Designing a minibinder against ferredoxin:thioredoxin reductase

The target was a bacterial ferredoxin:thioredoxin reductase, an enzyme that passes electrons from ferredoxin to thioredoxin.

Target sequence: MAASDNPGLRRRPREQALAQVTRMAEAYVARGPYVFYPDEVRVRNILKGLAKNKEKHGLAYCPCQSEEEVLACGRRWVCPCTPHGEDIARQGYCDCALFASEEFVREYREKKR

The starting design was a three-helix minibinder of 68 residues: GSEDEEEEIEELRTEMYFWMNMILNNKKASPEEKEEVERLFDRLRELGLEELREAFEELMKIVDRILS

Modelled complex:
Amino acid sequence: MAASDNPGLRRRPREQALAQVTRMAEAYVARGPYVFYPDEVRVRNILKGLAKNKEKHGLAYCPCQSEEEVLACGRRWVCPCTPHGEDIARQGYCDCALFASEEFVREYREKKR
Amino acid sequence: GSEDEEEEIEELRTEMYFWMNMILNNKKASPEEKEEVERLFDRLRELGLEELREAFEELMKIVDRILS
Repeated sequence: MAASDNPGLRRRPREQALAQVTRMAEAYVARGPYVFYPDEVRVRNILKGLAKNKEKHGLAYCPCQSEEEVLACGRRWVCPCTPHGEDIARQGYCDCALFASEEFVREYREKKR
Repeated sequence: GSEDEEEEIEELRTEMYFWMNMILNNKKASPEEKEEVERLFDRLRELGLEELREAFEELMKIVDRILS
């Protein structure tokens, strides 16, 4: 890890992409009604995957889809992906496990212990 | 310098793509709003910084209404 937070030193492209996708996901959560999926490790890994795809392909494509599917279907898989709202309504979280409903998180935390 | 402006443009485009895709995938957005967002999506790379800032302000009005 050689990244520096010195204001005069430019971040590496991957670190910049991660900061951006994280900020955007946080802004979405801040406005409601969705929250982050309750497993922080999964959220962090999904954000890293979004950053990788943003750097490689120019847009924050869902990391759980194959490269062929992403390239074939375009905007369907740009975060937040087309099915995320219906998936959250149906099961409490989107299939990539980035966003969830507050109810799902509450139940998840109660069941986990 | 000019690299600072280019960086701001790229950051703004990235954020706008996120919100445009949110709008396109949200049932509360009207067909007319989705069509407007589709047109913006197609021309976003052609916009300079000031045009992007103006488009972003308009885009966020839709976002805030949908998520209010």

The site combined a helical face of the target, including Q20, M24, A27, Y28 and R31, with the loop from V78 to T82 and the nearby K54, L59 and R75. The binder laid its first helix across this surface, with smaller contacts from the other two. All structures and binding effects described here were computed from models of the interface, and none was measured. Each trial made one or more swaps in the current lead, the best design up to that point.

Trial 1. The swap D4E lengthened an acidic side chain early in the binder's first helix, where D4 had no lasting contact with the target. Introducing it was predicted to leave binding about the same. E4 found no partner either, which probably explains why the extra methylene mattered so little. The starting design remained the current lead.

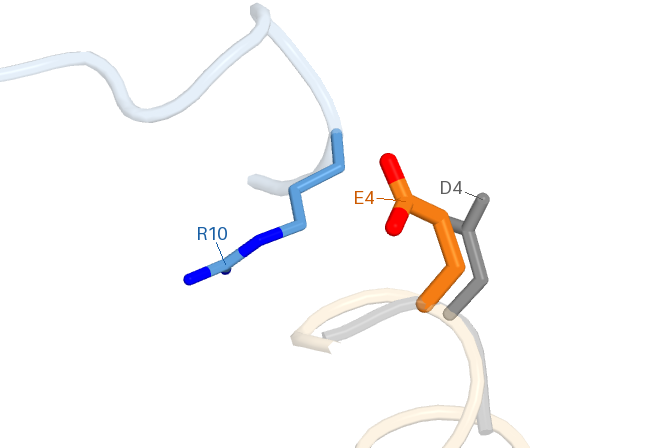
D4E near target R10, with the old side chain in gray, the new one in orange and target residues in blue. Dashes in these pictures mark polar contacts in a single prediction; the text counts only contacts that most of the models share.

Trial 2. E3D shortened the neighboring acid, which also had no steady hold on the target. With this swap, the binder ranked alongside the current lead in predicted binding. D3 kept the charge and stayed out of the interface, and the swap was not retained.

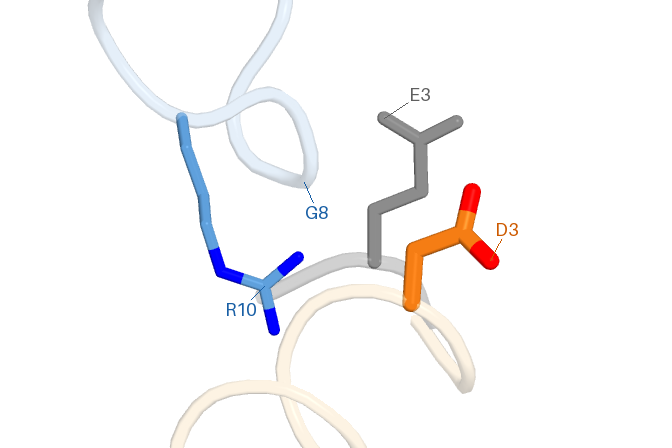
E3D near target G8 and R10.

Trial 3. E10Y in the first helix was paired with V63E in the third. E10 had formed a salt bridge with target K54, while V63 only grazed target R31. In silico, affinity declined relative to the current lead, and the variant could not be placed reliably on the target. Tyrosine cannot replace the charge that paired with lysine, a plausible cause, although V63E may have contributed. Both swaps were dropped.

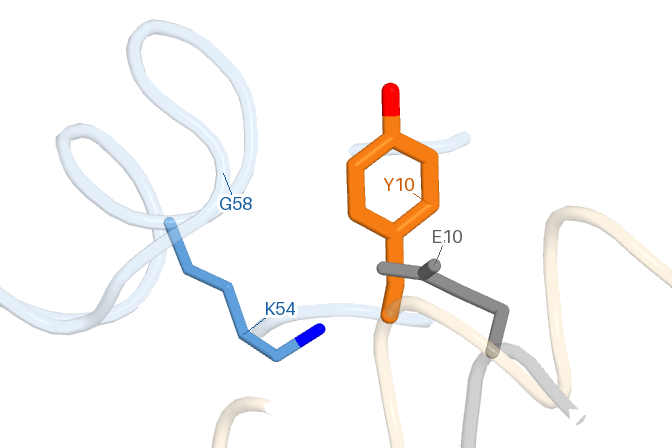
E10Y with target K54 and G58.

Trial 4. E3Y put an aromatic ring in place of a glutamate that made no regular target contact. It had essentially no effect on modelled binding. Y3 remained unengaged, and a salt bridge that appeared elsewhere, between binder D42 and target R75, brought no evident gain. Position 3 seemed indifferent to side-chain chemistry, and the current lead stood.

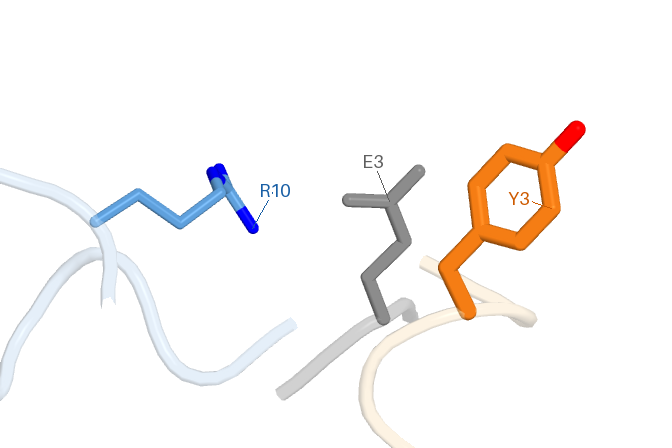
E3Y near target R10.

Trial 5. W19F reduced the size of an aromatic residue in the first helix that lay against target A27 and Y28. The predicted effect was much stronger binding. F19 kept both partners, while binder E11 gained a salt bridge with target R23, binder T14 reached target V21, and binder F18 reached target F99. The smaller ring may have let the whole helix settle more closely. This variant became the current lead.

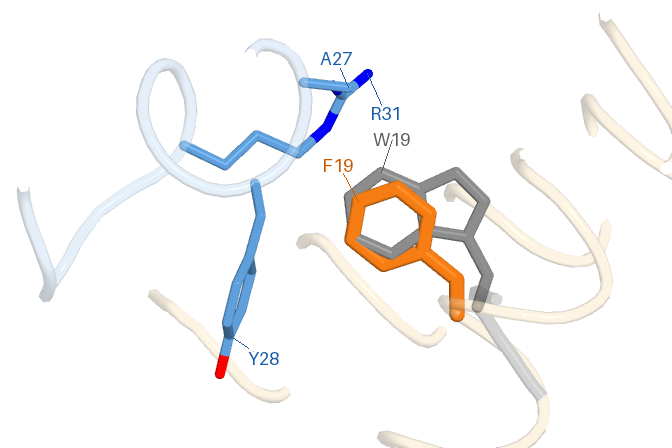
W19F with target A27, Y28 and R31.

Trial 6. E10N replaced the binder glutamate that paired with target K54 by a shorter, neutral amide. The variant was expected to bind far more weakly than the current lead, and its position on the target became uncertain. Because this swap came alone, it tied the loss to position 10. Asparagine presumably lacked the charge and reach to hold the lysine, so E10 was kept.

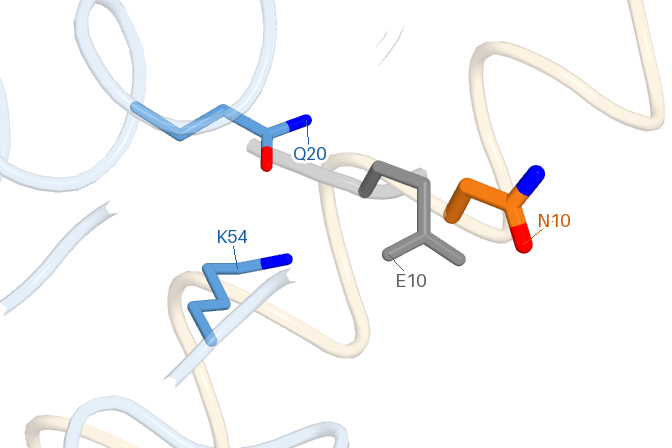
E10N with target Q20 and K54.

Trial 7. L24I and N25D altered the end of the first helix. L24 had brushed target R75, and N25 had rested against target T82 and hydrogen-bonded to it. Introducing the pair lowered predicted binding sharply, leaving no dependable binding geometry. Aspartate lacks asparagine's hydrogen-bond donor, and β-branched isoleucine suits a helix less well than leucine. Either change could have been responsible, and neither was kept.

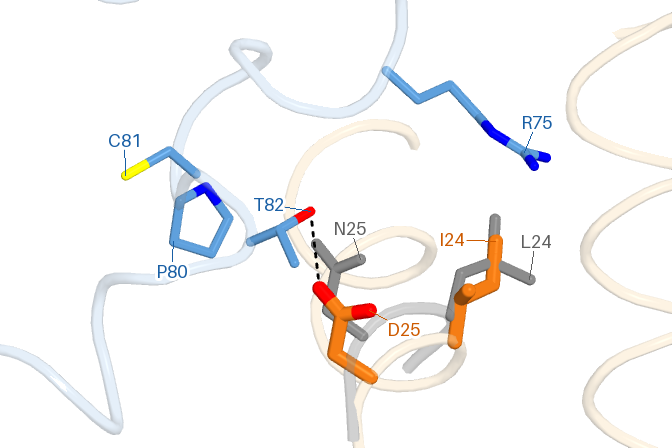
N25D and L24I with target R75, P80, C81 and T82.

Trial 8. T14V was combined with L24Y. Binder T14 sat among target Q20, V21, M24 and K54 and hydrogen-bonded to the lysine, whereas binder L24 lay just within reach of target R75. With these swaps, the binder ranked far below the current lead in computed binding and had no well-defined placement. Valine resembles threonine in shape but has no hydroxyl, so the missing hydrogen bond was one possible cause and the bulky tyrosine another. The pair was discarded.

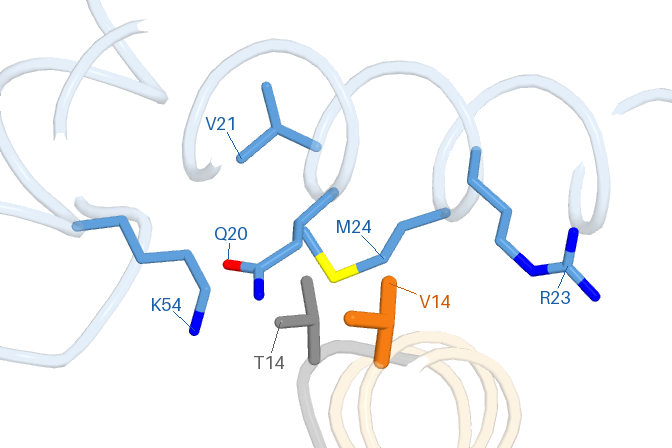
T14V with target Q20, V21, R23, M24 and K54.

Trial 9. E10I and F18A changed the binder's partner for target K54 and a ring nestled among target M24, Y28, C79, P80 and F99. In silico, affinity fell steeply. I10 leaned on target Q20 with no salt bridge, and A18 reached only target M24. Binder T14, M22 and L67 also lost their contacts with target V21, P80 and Y28, respectively. Emptying a hydrophobic pocket and removing an ion pair probably both hurt, and the current lead was unchanged.

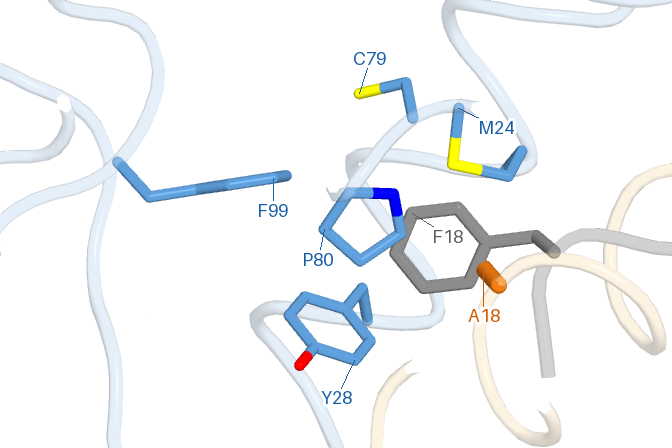
F18A with target M24, Y28, C79, P80 and F99.

Trial 10. F19Y added a hydroxyl to the ring lying on target A27 and Y28, and L24K put a positive charge where leucine had skimmed target R75. Together they severely impaired predicted binding, and no convincing complex emerged. The ring's position may have had little room for anything larger or more polar than phenylalanine, but the lysine's share could not be separated. Neither swap was carried forward.

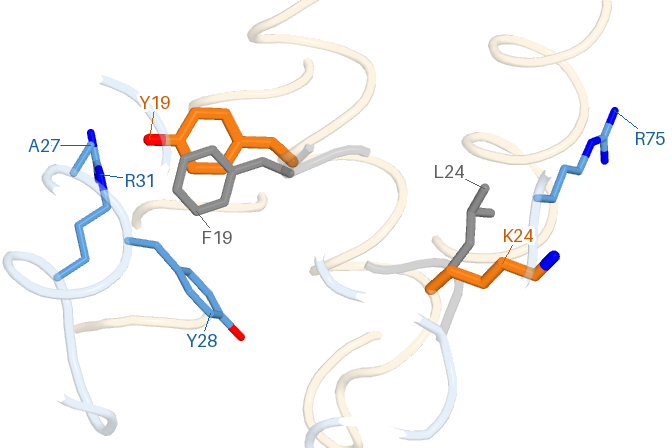
F19Y and L24K with target A27, Y28, R31 and R75.

Trial 11. T14R was tried with F41Q. T14 was enclosed by target Q20, V21, M24 and K54, and F41, in the second helix, lay against target R75. The computed effect was much weaker binding, with the binder's placement in doubt. Arginine would probably have crowded the threonine's space and brought a like charge near K54, while glutamine gave up a flat surface suited to an arginine partner. Both were set aside.

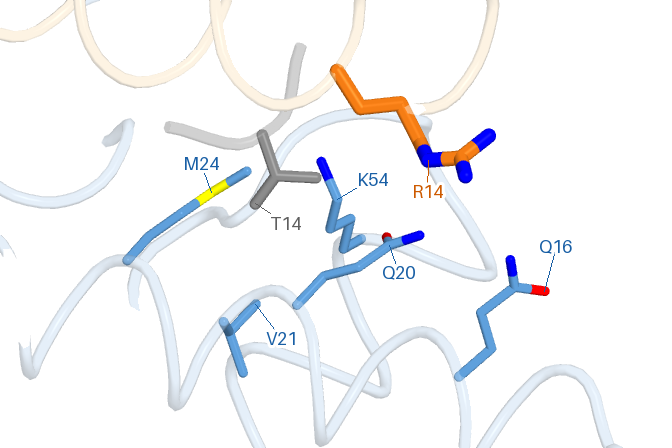
T14R with target Q16, Q20, V21, M24 and K54.

Trial 12. T14L and F18Y enlarged two binder residues a helical turn apart, the threonine bonded to target K54 and the phenylalanine in the pocket lined by target M24, Y28, C79, P80 and F99. The variant was expected to bind far less well than the current lead, and it yielded no trustworthy arrangement. Leucine removed a useful hydroxyl, and tyrosine offered one to a largely nonpolar pocket. Either mismatch might have sufficed, and the swaps were dropped.

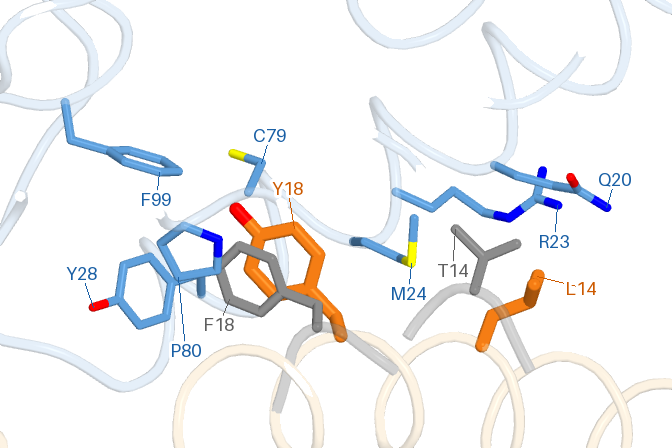
F18Y and T14L with target Q20, R23, M24, Y28, C79, P80 and F99.

Trial 13. R45A trimmed a second-helix arginine that had no persistent target contact. Introducing it lowered predicted binding. A45 made no contact either, and the only change noted elsewhere was that binder L67 came to rest on target R31. The contacts did not explain the decline. R45 was retained.

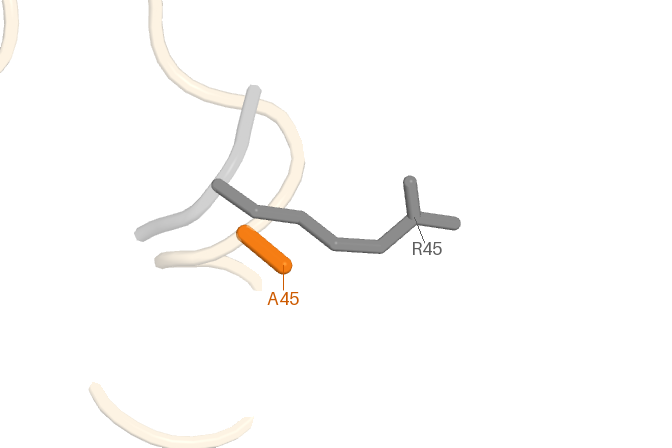
R45A, with no target residue close enough to be drawn.

Trial 14. M22S shortened a first-helix side chain that had lain against target Y28 and P80. With this swap, the binder ranked well below the current lead in modelled affinity and could not be positioned with confidence. A small polar serine was probably unable to cover the two rings as the long, flexible methionine had. This single swap pointed to M22 as an important part of the hydrophobic center, and the methionine stayed.

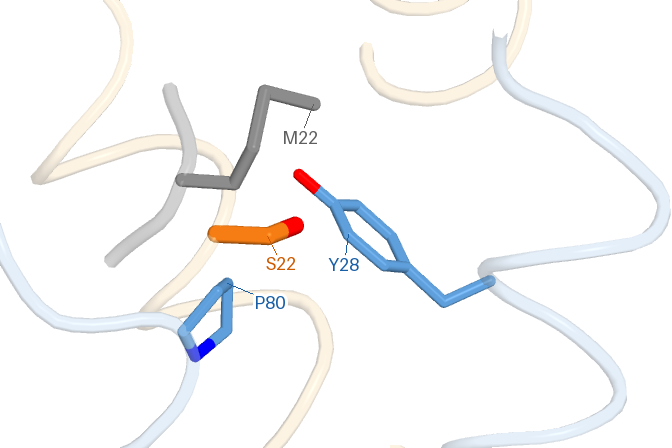
M22S with target Y28 and P80.

Trial 15. E6R reversed a binder charge that had no stable target partner, and N25S shortened the residue hydrogen-bonded to target T82. In silico, affinity dropped greatly, and the mode of binding was unresolved. Serine may have been too short to reach the threonine. That reading agreed with trial 7 in suggesting a need for asparagine, but neither trial changed position 25 alone. The pair was rejected.

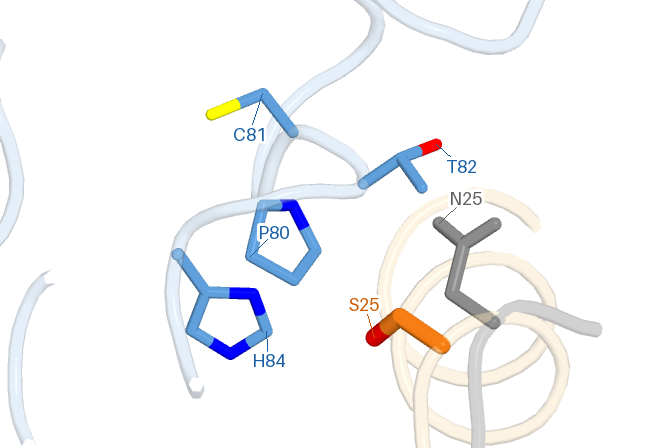
N25S with target P80, C81, T82 and H84.

Trial 16. F19W restored tryptophan at the binder position facing target A27 and Y28, and E57R reversed a third-helix charge with no steady target contact. The combination greatly impaired computed binding. W19 kept the same partners and R57 found none, but the contacts gained in trial 5 disappeared. New ones, from binder E11 to target Q20, binder E15 to target R23 and binder L67 to target R31, did not compensate. Since trial 5 had isolated position 19, tryptophan was the likelier cause. The current lead kept F19 and E57.

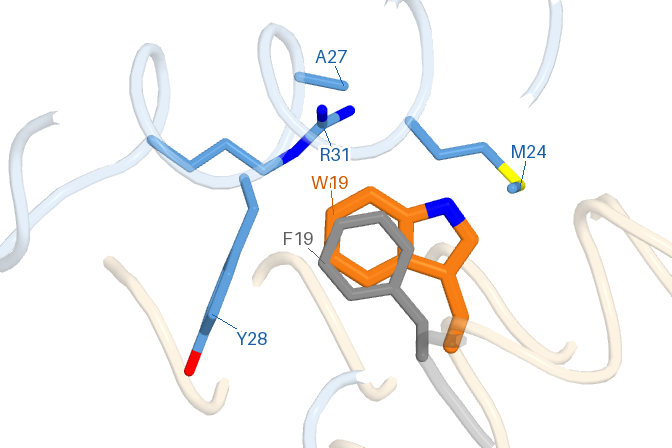
F19W with target M24, A27, Y28 and R31.

Trial 17. F41L and L67R changed the second and third helices, where F41 had pressed against target R75 and L67 against target Y28. The predicted effect was far weaker binding, without a reliable bound structure. Leucine offered R75 no aromatic face, and the new arginine may have been repelled by nearby target R31. The two effects could not be told apart, and neither swap survived.

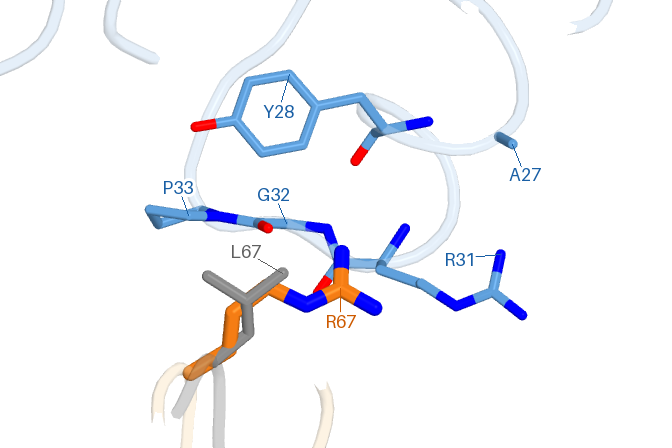
L67R, laid onto the earlier design's pose, with target A27, Y28, R31, G32 and P33.

Trial 18. T14A shrank the binder threonine held among target Q20, V21, M24 and K54, while E15F replaced a glutamate that lay on target M24. The variant was expected to bind much more weakly than the current lead. A14 only grazed target Q20, M24 and K54, with no hydrogen bond. F15 covered target M24 and A27, but binder F18 lost target F99. The pair may have unseated the helix, and it was not kept.

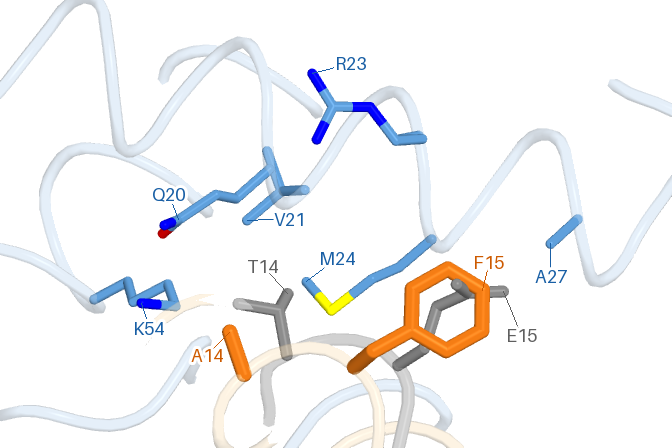
T14A and E15F with target Q20, V21, R23, M24, A27 and K54.

Trial 19. E15Q neutralized the glutamate resting on target M24, and L24R replaced the binder leucine at the fringe of target R75. Introducing them raised predicted binding substantially. Q15 only lightly touched target R23, M24 and A27, as did binder R24 with target R75, R76 and T82. The clearer gains were in the second helix, where F41 met target L59, D42 formed a salt bridge with target R75, and R45 hydrogen-bonded to the backbone of target G58. A small shift in seating may have drawn that helix in, though neither swap could be credited alone. Both were kept.

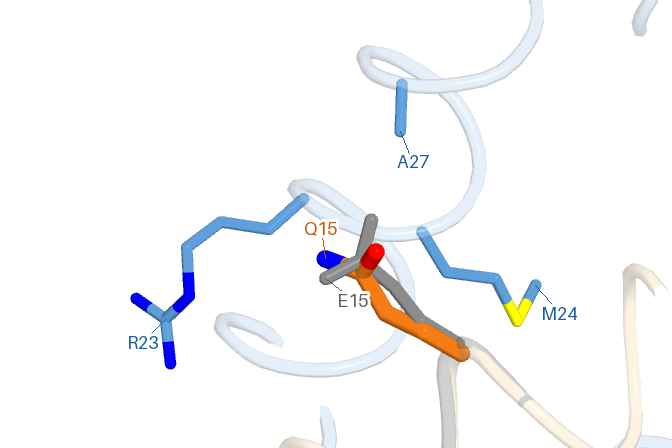
E15Q with target R23, M24 and A27.

The best design overall carried E15Q, W19F and L24R. It was predicted to bind far better than the starting design, and its interface was modelled with confidence.

Final sequence: GSEDEEEEIEELRTQMYFFMNMIRNNKKASPEEKEEVERLFDRLRELGLEELREAFEELMKIVDRILS

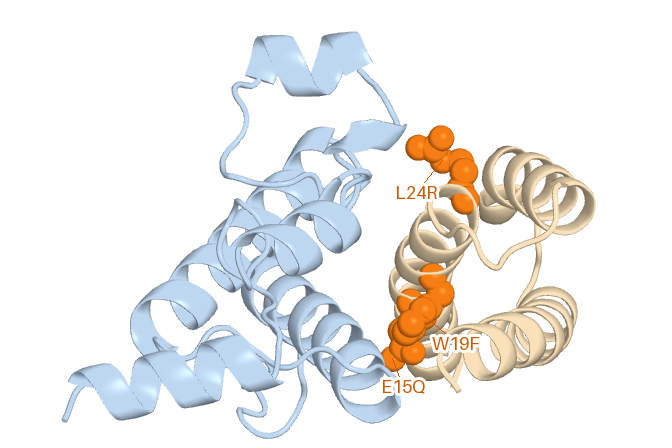
The final complex, with the target in pale blue, the binder in pale orange and side chains that differ from the start as orange spheres.

Against this target, the predictions favored a closely fitted hydrophobic center on the binder's first helix: phenylalanine at 18 in the pocket of target M24, Y28, C79, P80 and F99, phenylalanine at 19 on target A27 and Y28, and methionine at 22 across target Y28 and P80. Around it they favored polar residues of suitable reach. Binder E10 and T14 held target K54, binder E11 paired with target R23, and binder N21 and N25 hydrogen-bonded to the backbone of target R75 and V78 and to target T82, respectively. At the flanks, binder E38, F41 and D42 engaged target R75, binder R45 reached target G58, and binder D64 and L67 met target R31 and Y28. Glutamine at 15 and arginine at 24 were favored as a pair, while binder positions 3 and 4 tolerated the swaps tried.

The clearest things to avoid, as judged from single swaps, were tryptophan at 19, a short neutral residue at 10, a small polar one at 22 and alanine at 45. Every variant that replaced binder T14, F18, N25, F41 or L67 was also predicted to bind far worse, though always with a second swap present. The preference for those residues was therefore less certain, and the roles of unaltered positions rested on modelled contacts alone.